The target is a putative endonuclease from Flavobacteriaceae, or possibly one domain of it: MFFVYILFSKKLNRYYIGFTSNLSQRLDFHHNDTQSRKFTYKAEDWILHFTLECKSKEQAMAIEKHIKAMKSKTYIQNLVKYPEIKHKLLSKYNV

The starting design is a 63-residue minibinder: QIIDDEDDFKEILSQLRRYLRRAARYLRRNGFDISDVDFSSLSPDEIIFYLIRFQRLLRRLEQ

Here is the predicted structure of the unmutated complex.
């Protein structure tokens, strides 16, 4: 399973764009009870802004390169605002 | 404004490891069976996979 991801820093007003390689991840989390307290620790700065699941490393690499080449904060914001862009990217870079 | 410097990425990962360590402790206290994970030994890809997964779990607890 491969992802294109984007991290955002509000303090720096900057984005980091990357992709992951496919790791066999068997994350088997068992939940017995729901507790009442909310998780209050905030990330120090960098947060996850966007993810896109890709079928291959090649698809993830191609989409990552495309997003980087746009060099556009508006485009990166639109990736979250307009979900149809995800489908368009997956279709265009169907490798 | 768009970062792809390797030194900046190392600092990003350091921050994410600290965040994930605390998120893992919180999730364990809330009944998730999460083994003790040494986030300092995880690859960058593994850190990102844990970040995605943990944020999904945290969202569920906030329901």
């Amino acid at each position: 399973m491969f992802f294109v991801y984007i991290l955002f820093s509000k303090k720096l007003n900057r984005y980091y764009i990357g992709f992951t390689s496919n790791l066999s991840q068997r994350l088997d989390f068992h939940h017995n009870d729901t507790q009442s307290r909310k998780f209050t620790y905030k990330a120090e700065d960098w947060i996850l802004h966007f993810t896109l699941e890709c079928k291959s490393k090649e698809q993830a690499m191609a989409i990552e390169k495309h997003i980087k080449a746009m060099k556009s904060k508006t485009y990166i914001q639109n990736l979250v605002k307009y979900p149809e862009i995800k489908h368009k990217l997956l279709s265009k870079y169907n490798v | 404004q768009i970062i792809d410097d390797e030194d900046d990425f190392k600092e990003i990962l350091s921050q994410l490891r600290r965040y994930l360590r605390r998120a893992a402790r919180y999730l364990r206290r809330n009944g998730f069976d999460i083994s003790d994970v040494d986030f300092s030994s995880l690859s960058p890809d593994e850190i990102i996979f844990y970040l995605i997964r943990f944020q999904r779990l945290l969202r569920r607890l906030e329901q």

The site spans strands and loops of the target. The binder's N-terminal tail lies along target Tyr15, its first helix crosses Tyr16, Trp46 and Phe39, its connecting loop follows Phe29 to Asn32, and its second helix covers Phe3, Thr20 and Leu27. All structures here are computed, and changes in binding reflect how a prediction model rates each interface, with nothing measured. Each mutant is built from and compared with the reference, the best design so far.

## Positions 22 and 32

Q: What happens with alanine in place of binder Arg22, in the first helix, and tyrosine in place of Phe32, in the connecting loop?

A: Predicted binding is improved, and this mutant becomes the reference. Ala22 still meets target Tyr41, so the long side chain seems dispensable. Tyr32 keeps target His31 and also reaches Phe29. Either swap could be responsible.

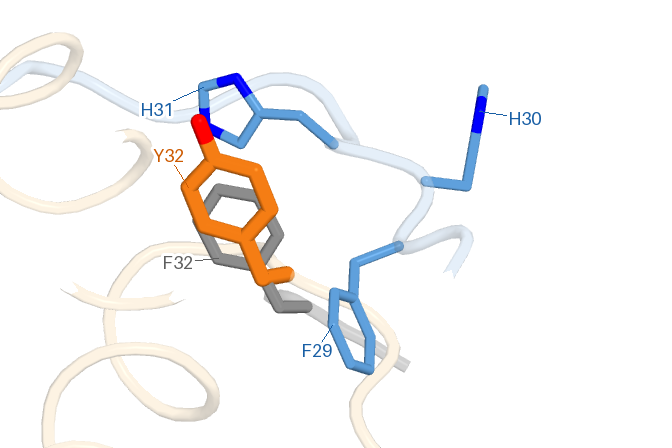
Tyrosine (orange) in place of binder Phe32 (gray), with target Phe29, His30 and His31 (blue). These views use one predicted model apiece and draw its polar contacts as dashes; the text follows the consensus of the predictions, so the two can differ.

## Positions 9 and 34

Q: How about leucine in place of binder Phe9 and arginine in place of Ile34?

A: This mutant is expected to be a weaker binder. Leu9 still touches target Tyr16, though without an aromatic ring. In the loop, Arg34 stays against target Phe29 and hydrogen-bonds to the backbone of Leu27 and Asp28, while binder Asn30 loses its bond to target His31. New hydrogen bonds need not bring a net gain.

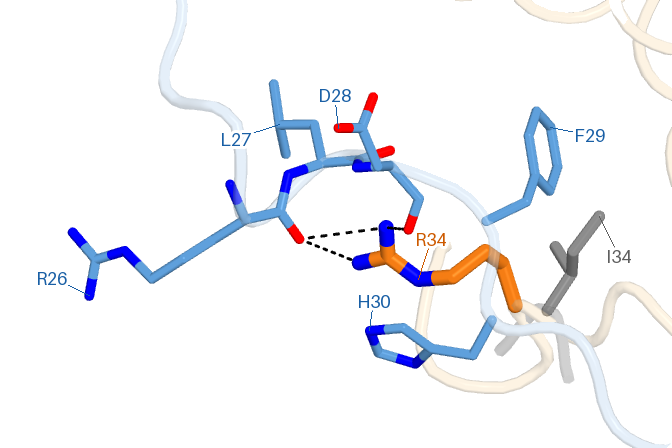
Arginine in place of binder Ile34, with target Leu27, Asp28 and Phe29.

## Positions 2 and 18

Q: What follows from alanine in place of binder Ile2, in the tail, and aspartate in place of Arg18, in the first helix?

A: Predicted binding is reduced. Ile2 rests on target Ile17 and Ile76, whereas alanine only grazes the surface, and the tail's backbone bonds to target Tyr15 disappear. Asp18 also forfeits the salt bridge to target Glu44. Both losses plausibly matter.

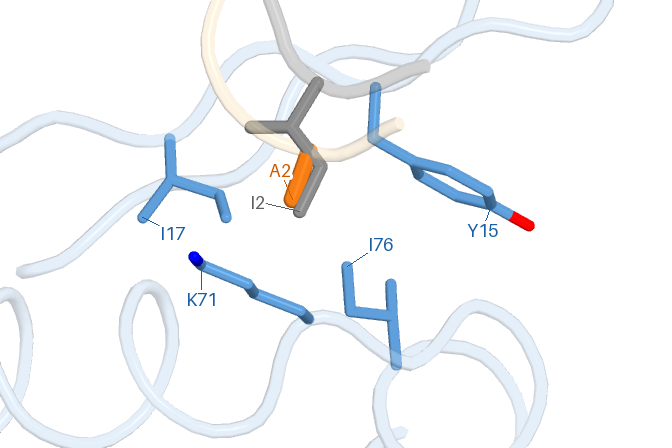
Alanine in place of binder Ile2, with target Tyr15, Ile17 and Ile76.

## Positions 9 and 12

Q: Can the first helix take arginine in place of binder Phe9 and valine in place of Ile12?

A: Predicted binding is sharply reduced, and the binder can no longer be placed reliably. In the reference, both residues cover target Tyr16, and Ile12 also meets Trp46. Adding charge while trimming a side chain probably spoils this aromatic patch.

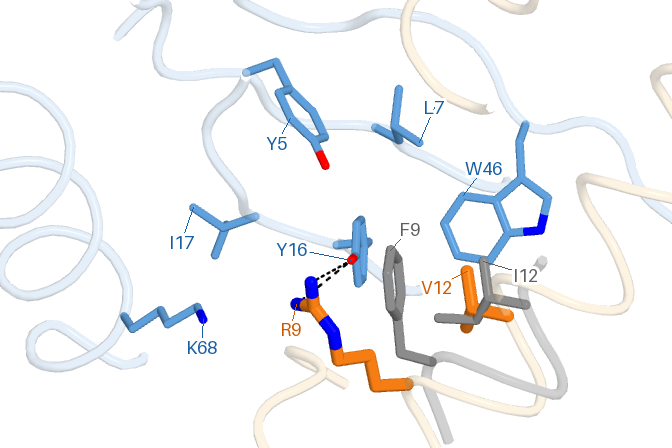
Arginine and valine in place of binder Phe9 and Ile12, with target Tyr16 and Trp46.

## Positions 26 and 54

Q: What about tryptophan in place of binder Tyr26 and serine in place of Phe54, one in each helix?

A: A weaker binder is expected. Trp26 still lies against target Arg37, Lys38 and Phe39, without tyrosine's hydrogen bonds to their backbone. Ser54 offers target Phe29 much less nonpolar surface, and the connecting loop loses bonds to target His31 and Asn32. The swaps' effects cannot be separated.

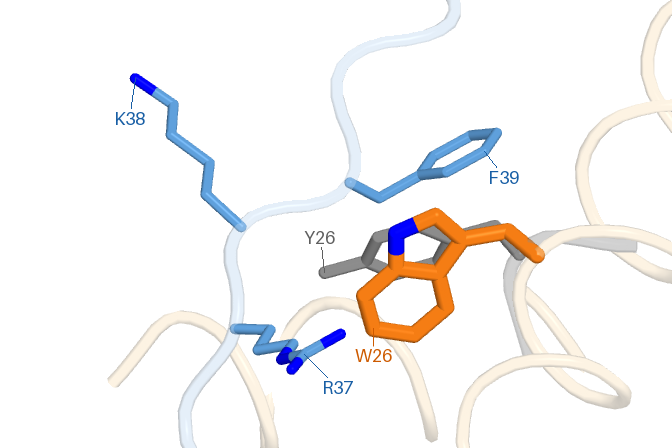
Tryptophan in place of binder Tyr26, with target Arg37, Lys38 and Phe39.

## Positions 15 and 49

Q: Suppose we put serine in place of binder Gln15 and glutamine in place of Phe49?

A: Predicted binding is essentially unchanged, so the reference stays. Ser15 hydrogen-bonds to target Glu44 instead of the backbone of Asp45 and Trp46. Gln49 leaves target Met1 and Phe3 but keeps Leu23 and bonds to Thr20. Gains and losses may cancel.

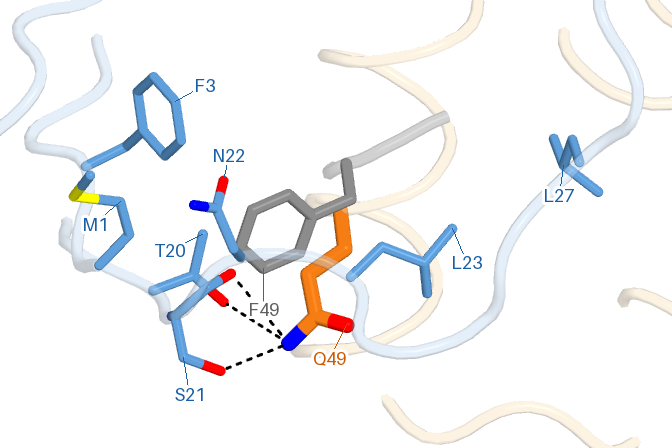
Glutamine in place of binder Phe49, with target Phe3, Thr20 and Leu23.

## Positions 12 and 26

Q: How does the first helix fare with phenylalanine in place of binder Ile12 and methionine in place of Tyr26?

A: This mutant is expected to be a far weaker binder, with no dependable pose. Phenylalanine may crowd the space Ile12 fills beside target Tyr16 and Trp46, while methionine removes the ring lying against target Arg37 to Phe39.

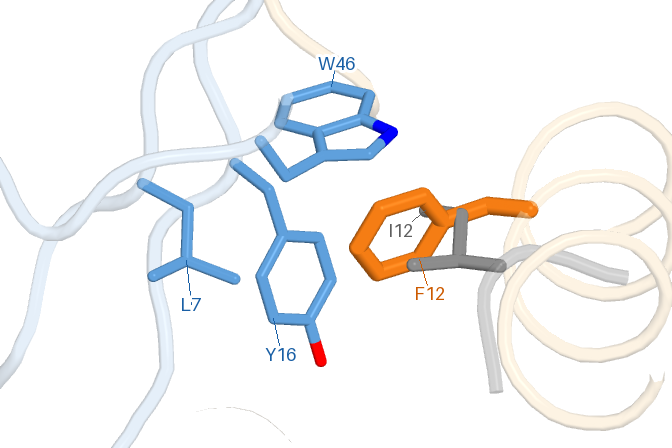
Phenylalanine in place of binder Ile12, with target Leu7, Tyr16 and Trp46.

## Position 50

Q: What does aspartate in place of binder Tyr50 do in the second helix?

A: It reduces predicted binding. Asp50 forms a salt bridge with target Arg26 but gives up tyrosine's contact with Leu27. Charged groups are costly to pull from water, so the bridge probably cannot repay the lost packing.

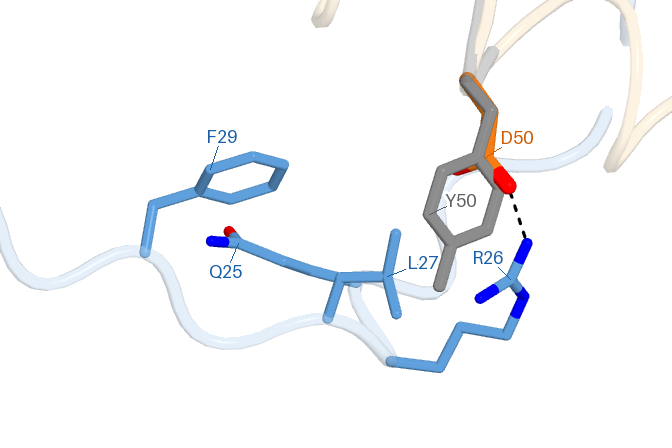
Aspartate in place of binder Tyr50, with target Arg26 and Leu27.

## Positions 46 and 54

Q: In the same helix, what comes of lysine in place of binder Glu46 and glutamate in place of Phe54?

A: Predicted binding is reduced. Neither new residue holds a lasting target contact, and the connecting loop loses backbone bonds to target His30 and Asn32. Glu46 only brushes target Leu23, so removing Phe54 from target Phe29 is the likelier cause.

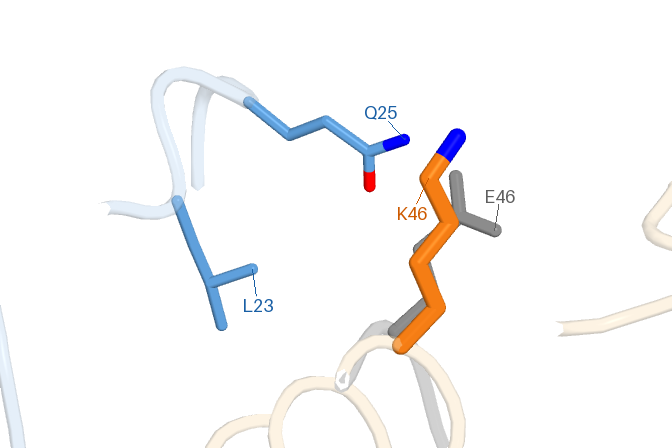
Lysine in place of binder Glu46, with target Leu23 and Gln25.

## Position 52

Q: What if phenylalanine stands in place of binder Ile52, in the second helix?

A: A much weaker binder is expected. The ring keeps target Phe3 and Thr51 and adds Leu48, yet binder Arg18 and Tyr19, on the other helix, lose packing against target Glu44 and Ala43. The extra bulk may shift the whole binder.

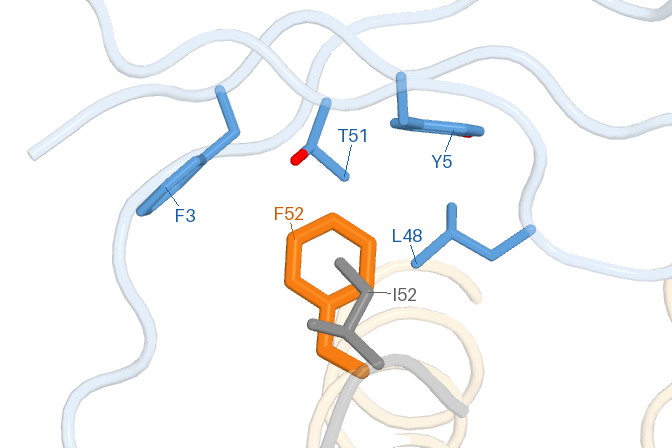
Phenylalanine in place of binder Ile52, with target Phe3, Leu48 and Thr51.

## Positions 32 and 44

Q: What about phenylalanine in place of binder Tyr32, with glycine in place of Pro44 in the second helix?

A: Predicted binding is about the same, and neither swap is kept. Either ring at 32 meets target Phe29 and His31, and position 44 makes no regular contact. The hydroxyl seems unimportant, which hints, without proof, that binder Ala22 drove the first gain.

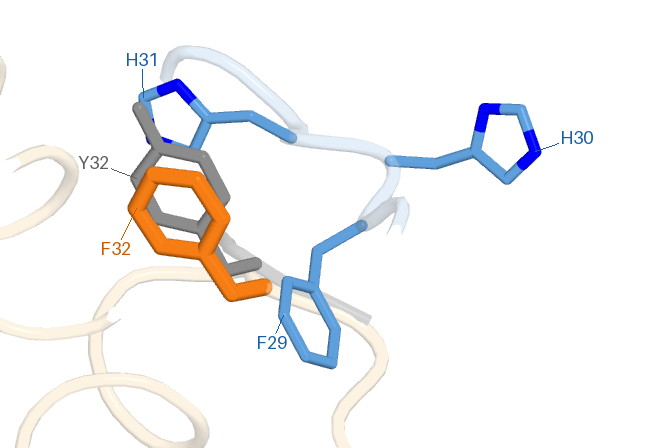
Phenylalanine in place of binder Tyr32, with target Phe29 and His31.

## Position 4

Q: What does alanine in place of binder Asp4 do to the tail?

A: Predicted binding is greatly improved, giving a new reference. Asp4 only skims target Tyr16 and Lys68, whereas Ala4 settles on Tyr16 and Trp46 and pairs its backbone with Tyr15. The tail shifts: binder Ile2 leaves target Ile17 and Ile76 and also pairs with Tyr15, while binder Asp8 gains a salt bridge to target Arg14. A small, uncharged residue probably lets the tail lie closer along this strand.

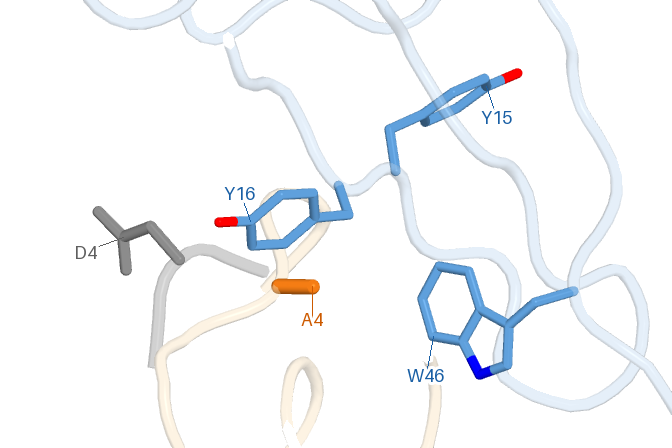
Alanine in place of binder Asp4, with target Tyr15, Tyr16 and Trp46, and the old binder laid onto the new pose.

## Position 35

Q: And arginine in place of binder Ser35, in the connecting loop?

A: Predicted binding is effectively unchanged, and the reference stays. Neither residue engages the target consistently, so the added charge has no apparent partner.

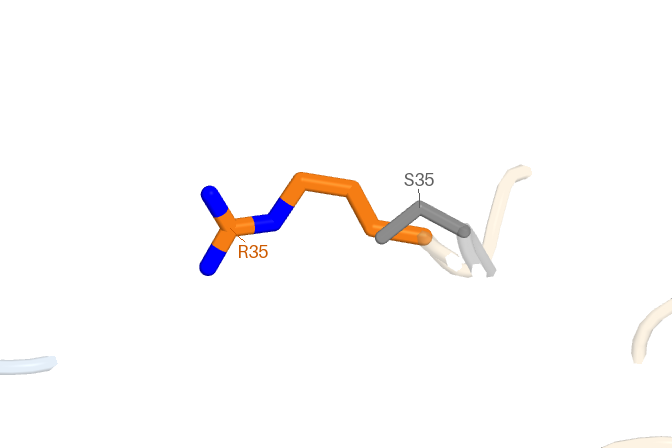
Arginine in place of binder Ser35, with no target residue near enough to draw.

## Position 46

Q: What happens with arginine in place of binder Glu46 alone?

A: Predicted binding holds steady, and the swap is not kept. Contact with target Leu23 gives way to packing and a hydrogen bond with Gln25. This tolerance of reversed charge supports suspecting the Phe54 swap in the earlier lysine mutant.

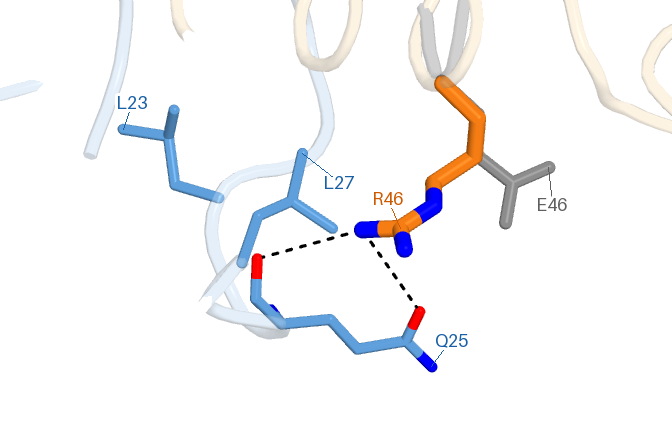
Arginine in place of binder Glu46, with target Leu23 and Gln25.

## Positions 48 and 54

Q: How does the second helix take leucine in place of binder Ile48 and lysine in place of Phe54?

A: Predicted binding is heavily reduced, and the pose becomes uncertain. In the reference, Ile48 sits on target Tyr5 and Thr20, and Phe54 on target Phe29. The mutant reshapes one hydrophobic contact and puts charge into the other, and either could be costly.

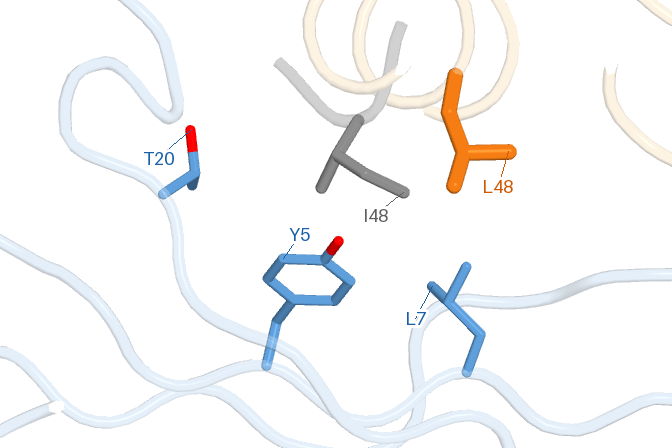
Leucine in place of binder Ile48, with target Tyr5, Leu7 and Thr20.

## Positions 48 and 51

Q: What if leucine in place of binder Ile48 comes instead with glutamine in place of Leu51?

A: This too is expected to be a far weaker binder, with no trustworthy placement. Glutamine makes a polar residue of one that covers target Leu48. The swap shared with the previous mutant suggests that isoleucine's branching matters, though it is never tested alone.

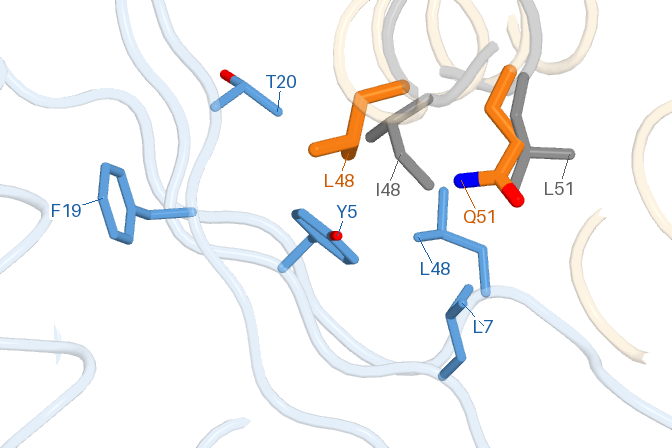
Leucine and glutamine in place of binder Ile48 and Leu51, with target Tyr5, Thr20 and Leu48, and the mutant laid onto the earlier design's pose.

## Position 8

Q: What does tyrosine in place of binder Asp8 bring to the first helix?

A: Predicted binding is largely unchanged, so aspartate stays. The salt bridge to target Arg14 becomes a hydrogen bond, and the ring touches target Leu12, apparently an even trade.

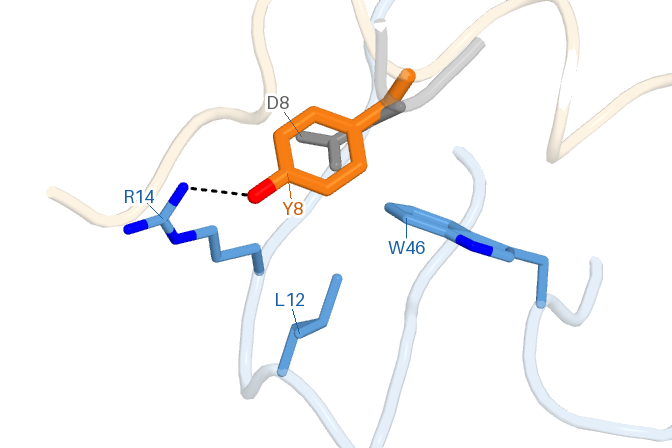
Tyrosine in place of binder Asp8, with target Leu12, Arg14 and Trp46.

## Positions 26 and 49

Q: What results from phenylalanine in place of binder Tyr26 and glutamine in place of Phe49?

A: This mutant is expected to be a stronger binder and becomes the reference. Phe26 keeps a ring against target Arg37 to Phe39, though it loses the bond to Arg37's backbone. Gln49 trades broad packing for hydrogen bonds to target Ser21 and the backbone of Ser24, while keeping Leu23. Binder Leu61 and Glu62 gain backbone bonds to target Arg37 and Ser36. Gln49 also appears in an earlier mutant with no net change, and neither swap can be credited alone.

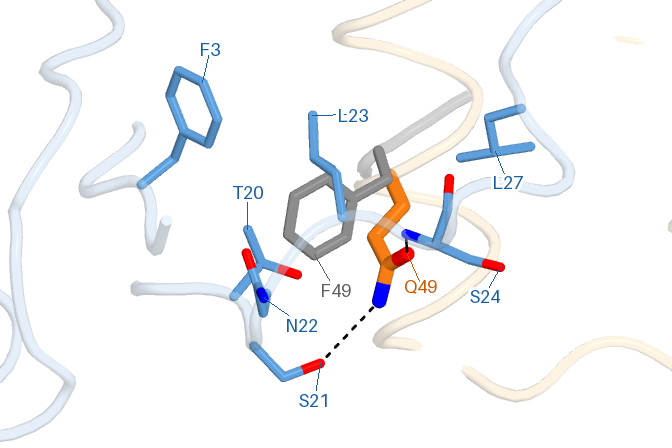
Glutamine in place of binder Phe49, with target Ser21, Leu23 and Ser24.

## What the target wants

The best design carries Ala4, Ala22, Phe26, Tyr32 and Gln49, and is predicted to bind far better than the start: QIIADEDDFKEILSQLRRYLRAAARFLRRNGYDISDVDFSSLSPDEIIQYLIRFQRLLRRLEQ

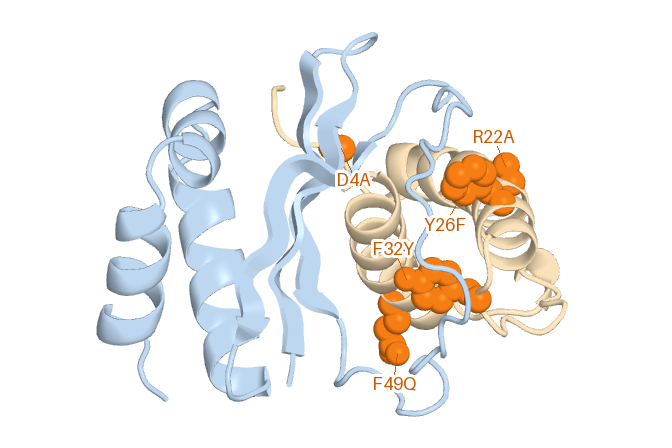
The final complex, with the target pale blue, the binder pale orange and side chains that differ from the start as orange spheres.

The predictions favor a tail paired with target Tyr15, with alanine rather than aspartate at binder position 4. In the second helix, they favor Tyr50 on target Leu27 and Ile52 on target Phe3. Paired swaps suggest, less firmly, keeping binder Phe9 and Ile12 on target Tyr16, Ile48 on target Tyr5, Leu51 on target Leu48, and Phe54 on target Phe29. They also point to binder Ile2 in the tail, Arg18 opposite target Glu44, and a six-membered ring at 26 against target Phe39.

Binder position 22 can be small, 32 takes phenylalanine or tyrosine, and 49 accepts a polar amide, while 8, 35 and 46 tolerate quite different side chains. The changes to avoid are extra bulk at snug positions such as 52, and charged or polar replacements for the hydrophobic residues at 9, 50, 51 and 54, even when a new salt bridge is on offer.